# Side-chain swaps in a nanobody against transaldolase

The target is transaldolase from the Terrabacteria group: MIREAVELAKIHKNIIIKIPMTAEGLKAVKVLSSENIKTNITLIFSAGQALLAARAGATYVSPFVGRLDDISTDGMELISEIVDIFNYHNIKSEIIAASIRHPMHVTQAARIGCHIATVPYKVLVQMTKHPLTDRGIEQFLKDWETVPKN

The starting nanobody, numbered sequentially: QVQLVESGGGLVQPGGSLRLSCAASGFTFKNFAMNWVRQPPGKGLEWVSGIDADDGSKTYADSVEGRFTIIRDNDKKMVYLQMTSLKTEDTAVYYCAREQILILNSPFNFSLVEGQGTQVTVSS

Computed backbone of the complex, before any changes:
Amino acid sequence: MIREAVELAKIHKNIIIKIPMTAEGLKAVKVLSSENIKTNITLIFSAGQALLAARAGATYVSPFVGRLDDISTDGMELISEIVDIFNYHNIKSEIIAASIRHPMHVTQAARIGCHIATVPYKVLVQMTKHPLTDRGIEQFLKDWETVPKN
Amino acid sequence: QVQLVESGGGLVQPGGSLRLSCAASGFTFKNFAMNWVRQPPGKGLEWVSGIDADDGSKTYADSVEGRFTIIRDNDKKMVYLQMTSLKTEDTAVYYCAREQILILNSPFNFSLVEGQGTQVTVSS
Repeated sequence: MIREAVELAKIHKNIIIKIPMTAEGLKAVKVLSSENIKTNITLIFSAGQALLAARAGATYVSPFVGRLDDISTDGMELISEIVDIFNYHNIKSEIIAASIRHPMHVTQAARIGCHIATVPYKVLVQMTKHPLTDRGIEQFLKDWETVPKN
Repeated sequence: QVQLVESGGGLVQPGGSLRLSCAASGFTFKNFAMNWVRQPPGKGLEWVSGIDADDGSKTYADSVEGRFTIIRDNDKKMVYLQMTSLKTEDTAVYYCAREQILILNSPFNFSLVEGQGTQVTVSS
């Protein structure tokens, strides 16, 4: 795994190596960081995991929101906690909110200062829609129909 | 640069079938989830279907589930939408789209659709 990651990074300077949160993943991140290879530790479900990943040298940490919500835990509260910890200690690792399920997850992540969100395309399309926008467009089209052609 | 080229649209009668194709280039295709979206006449974009990059999991809008099938071919860098039992409500321009990552503290490179789309018209 590490050898393959180093070879990929030589070919693609901007490649980011995705690594699951494990003790072996933390060791891999430490080695890759010493080689100036960007990494993203994924499958983070606690602030302790995020802190360990960041301090091992991860470029990004990816806490999962929706999967926590699935077990009646507030996943966005986890994101908020990680943001606070990283800000207090000037940790440079950036936070990727993952497992996004709906538009409110995106706006909540933005409000609390999360850096990045992985947004399913369905959610992105949902974010462009609002009934009042639709009514406004409909009214503009009606007003245009009343404009004399000559 | 990212390029998505849709094809396979046309005029078809209700109950008919079509297969849409999307040729992708300019990015590491296998790493990205791919989607079909459509724009009915005079309406906004409507998500139709998605296929995950990692395990190939497929998702569908309620309005098309059971009638449409999304397929990807990573070797050919192609996405397909097999449509059956077409209805007049399926009339739209169809686009394929790559998933996007939003960087919340920087300007968005925001593009919902990349290609020209392909017109599907379902009419008697």

All structures and binding effects here are a model's predictions, untested by experiment.

## Trial 1: I101W, L102W, L104W

Binder I101 grazes the target, L102 lies against target V119 and L124, and L104 nestles among target A109, A110, C114, H115 and I116. What do three tryptophans do?

Result: The design scores far below the start, which remains the incumbent, or best so far. No reliable binding pose emerges, possibly because the rings are too bulky.

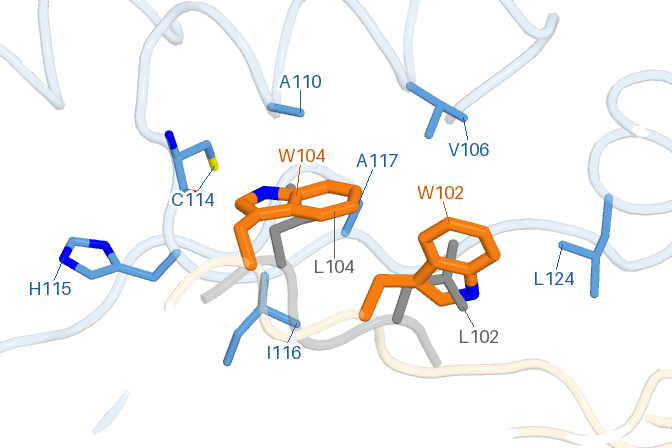
L104W and L102W near target A110 and L124, with old side chains gray, new ones orange and target residues blue. Throughout, dashed lines are the polar contacts of just the one model drawn; a bond that most other predictions lack is treated as absent in the text.

## Trial 2: Q100A, F108K

Binder Q100 rests on target L124, while F108 has no lasting contact. How do alanine and lysine compare?

Result: They score about level with the incumbent, which stays. A100 trades that packing for a backbone hydrogen bond with target V119, perhaps an even exchange.

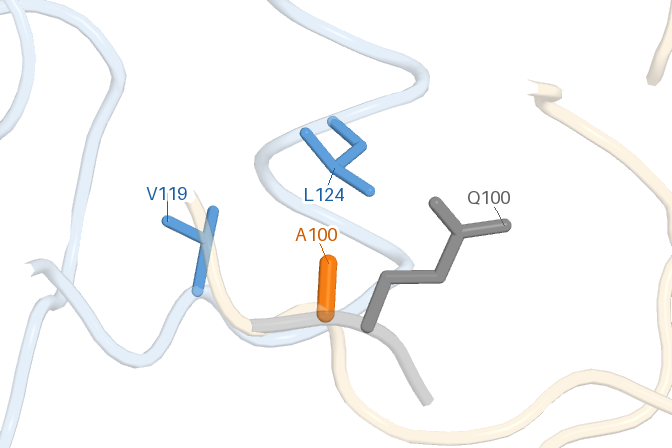
Q100A beside target V119 and L124.

## Trial 3: K30R, I101P, I103R

Binder K30 has no steady partner, and I101 and I103 skim the target around I116. What follows from two arginines and a proline?

Result: The swaps are predicted to stabilize the complex and are all kept. R103 forms a salt bridge with target E94 and leans on I116, plausibly explaining the gain, though no swap is tested alone.

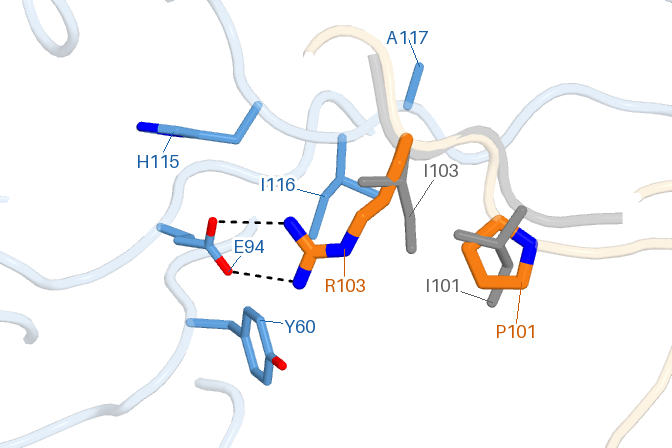
I103R and I101P near target E94 and I116.

## Trial 4: P101M, L104H

Binder P101 brushes target I116 and A117, and L104 occupies the pocket beside target A110. How do methionine and histidine fare?

Result: They score far below the incumbent, although M101 packs against target I96 and I116 and H104 hydrogen-bonds to the target's C114 backbone. Burying a polar ring may cost more than that bond repays.

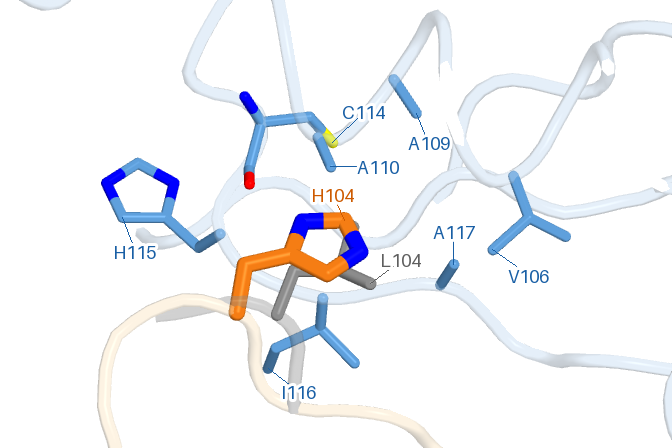
L104H among target A109, A110 and C114.

## Trial 5: R103H, L104F

Binder R103 pairs with target E94, next to the pocketed L104. What if both become rings?

Result: Predicted stability hardly changes, and the incumbent stays. H103 loses the salt bridge, while F104 additionally reaches target V106 and A117. Extra nonpolar packing may offset the loss.

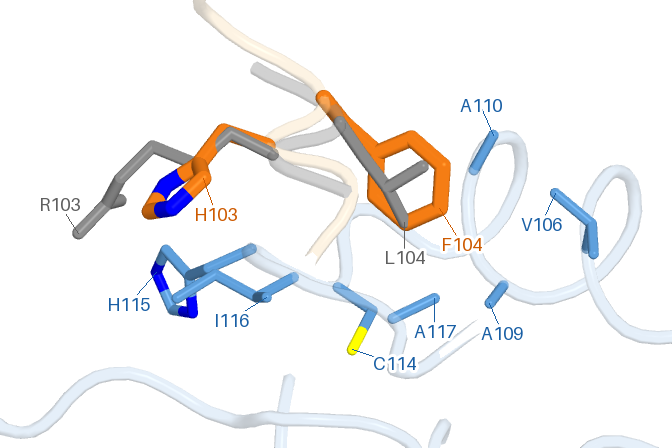
L104F and R103H near target V106, I116 and A117.

## Trial 6: D54S, L104T

Binder D54 just reaches target K18, and L104 touches the target helix at A109 and A110. What do small hydroxyl side chains bring?

Result: The pair is predicted to destabilize the complex greatly. T104 hydrogen-bonds to the target backbone but packs only against A110, suggesting an underfilled pocket. S54 holds no contact.

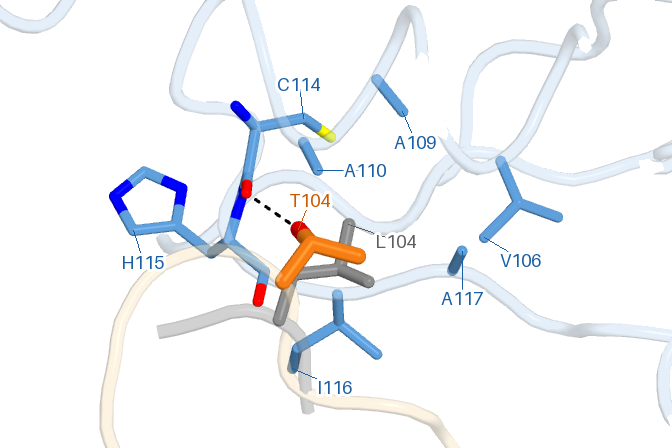
L104T beside target A110, C114 and H115.

## Trial 7: D54R, L102H, R103N

Binder D54 grazes target K18, L102 meets target V119 and A117, and R103 bridges to target E94. How does this trio of swaps score?

Result: Far below the incumbent. H102 keeps its backbone bond to target A117 but shifts from V119 to L124, N103 gives up the bridge, and R54 finds no partner. Lost charge pairing and added polarity at 102 may both contribute.

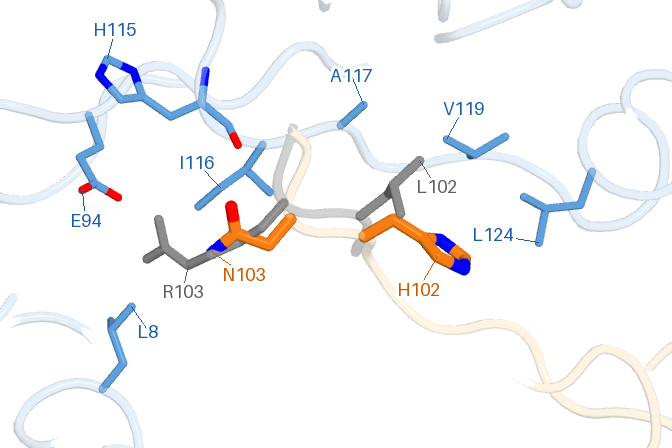
L102H and R103N near target E94, V119 and L124.

## Trial 8: P101M, F110W

Binder P101 lightly touches target I116 and A117, and F110 rests on target L124. Does enlarging both matter?

Result: The design roughly ties the incumbent and is set aside. M101 packs against target I96 and I116, while W110 loses contact. This points to L104H as the likelier liability in trial 4.

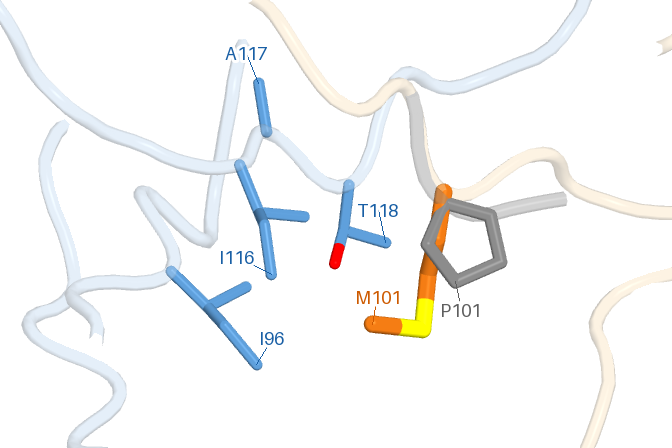
P101M beside target I96 and I116.

## Trial 9: L102M, L104F

Binder L102 contacts target V119, and L104 sits by target A110. What happens with other nonpolar residues?

Result: There is little predicted change, so the leucines stay. M102 preserves the old contacts, and F104 again adds target V106 and A117. Both sites seem to tolerate some hydrophobic variety.

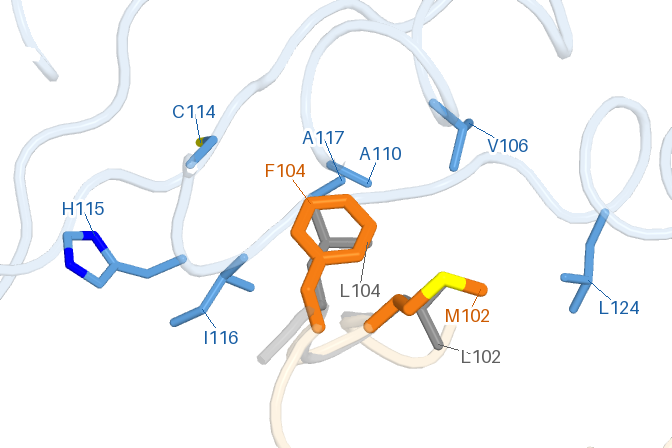
L104F and L102M near target V106, A117 and L124.

## Trial 10: R103I, F108Y, L112G

Binder R103 pairs with target E94, and F108 is unengaged. Binder L112 touches target L124 and hydrogen-bonds through its backbone to Y121. Where do these swaps lead?

Result: The variant scores below the incumbent. I103 and G112 make only glancing contact and Y108 none that lasts, so the lost bridge and packing are plausible causes.

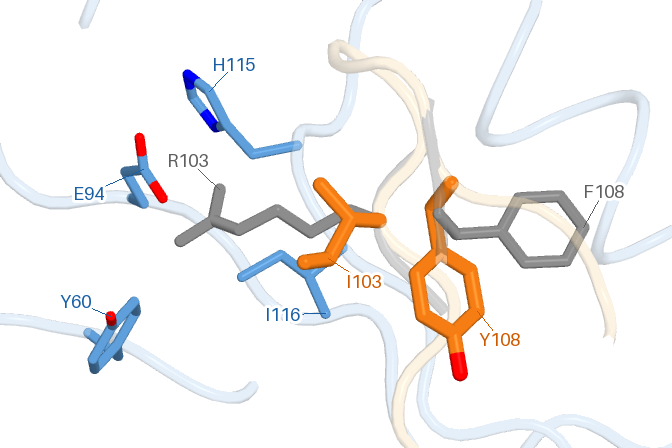
R103I and F108Y, with target E94 and H115.

## Trial 11: T28I, F108G, S111N

Binder T28, F108 and S111 all lack steady target contacts. Does changing them register?

Result: The design scores above the incumbent and replaces it. I28 settles against target H12 and I15, N111 grazes target Y121, and the binder's unchanged N105 meets target H115. The new hydrophobic contact may help, but the swaps share the credit.

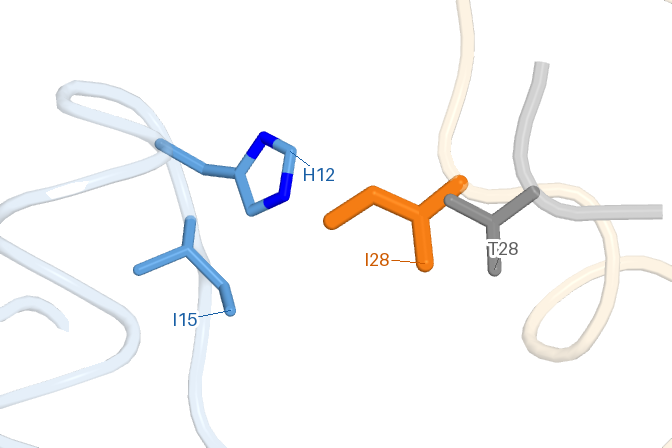
T28I beside target H12 and I15.

## Trial 12: R98L, V113M

Binder R98 skims target Y121, while V113 has no regular partner. What do leucine and methionine change?

Result: Together they are predicted to stabilize the complex, and both carry forward. Each only brushes target Y121, so the contacts leave the gain unexplained.

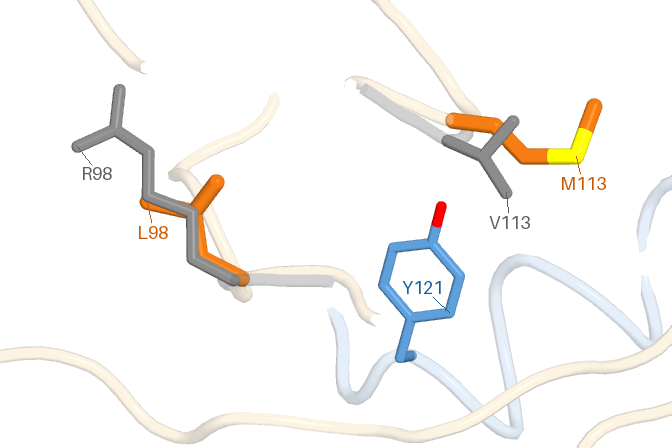
R98L and V113M near target Y121.

## Trial 13: P101Y, F110I, L112Q

Binder P101 grazes target I116, F110 and L112 cover target L124, and L112 also holds target Y121. How do tyrosine, isoleucine and glutamine compare?

Result: They score far below the incumbent. Y101 packs against target I96 and I116, but I110 and Q112 disengage, and binder W47 loses target V125. A loosened grip on that helix is a likely reason.

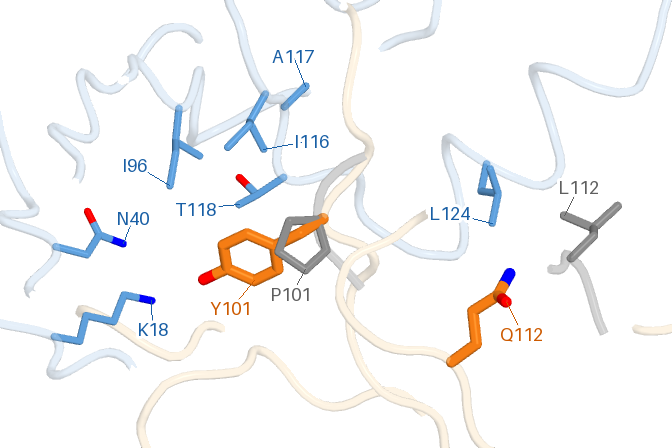
P101Y and L112Q, with target I96, I116 and L124.

## Trial 14: I28H, R103I

Binder I28 lies on target H12 and I15, and R103 engages target E94 and I116. What comes of histidine and isoleucine here?

Result: The swaps are expected to destabilize the complex. H28 scarcely reaches target H12, and I103 retains target I116 without the bridge. Either loss could be responsible.

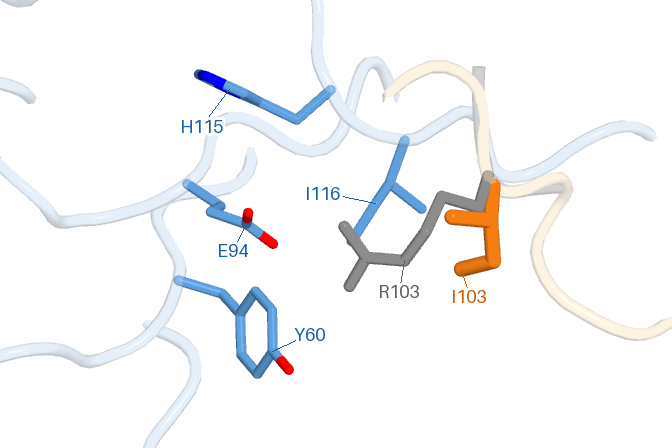
R103I beside target E94 and I116.

## Trial 15: L98F, L102Y, L104Q

Binder L98 brushes target Y121, L102 touches target V119, and L104 fills its pocket. What if these three leucines go?

Result: The incumbent scores far above this variant. F98 still grazes target Y121 and Y102 adds target L124. Q104 bonds to the target's C114 backbone but sheds much of the packing, again suggesting that polarity suits this pocket poorly.

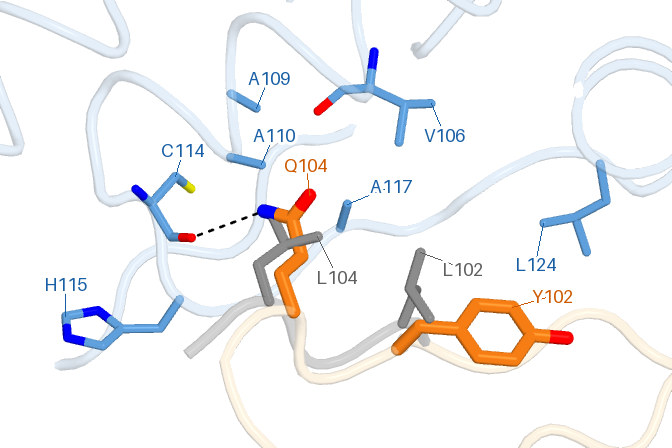
L104Q and L102Y near target A110, C114 and L124.

## What this target wants

The best design comes from trial 12 and scores far above the start. It carries T28I, K30R, R98L, I101P, I103R, F108G, S111N and V113M.

Its sequence is: QVQLVESGGGLVQPGGSLRLSCAASGFIFRNFAMNWVRQPPGKGLEWVSGIDADDGSKTYADSVEGRFTIIRDNDKKMVYLQMTSLKTEDTAVYYCALEQPLRLNSPGNFNLMEGQGTQVTVSS

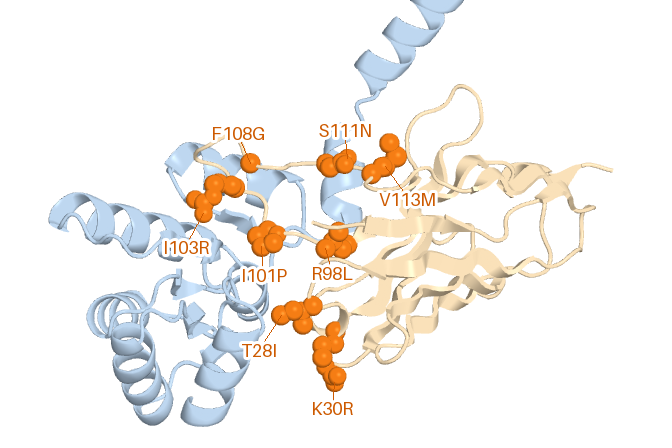
The final complex, with the target pale blue, the binder pale orange and changed side chains as orange spheres.

The predictions favor a binder loop whose backbone pairs with target A117 and H115 at binder positions 102 and 104. Leucine suits both, with methionine at 102 and phenylalanine at 104 apparently tolerated. Between them, they favor an arginine that reaches target E94.

Binder N35, V37, W47, A97, E99, F110 and L112 hold the target helix from Y121 to V125, and nonpolar I28 adds a patch at target H12 and I15. Leucine appears preferable to glycine or glutamine at binder 112.

The predictions disfavor polar residues at binder 104, histidine or tyrosine at 102, and several tryptophans in that loop, though all these lessons come from combined swaps. In the pocket, an added hydrogen bond appears a poor substitute for hydrophobic fit.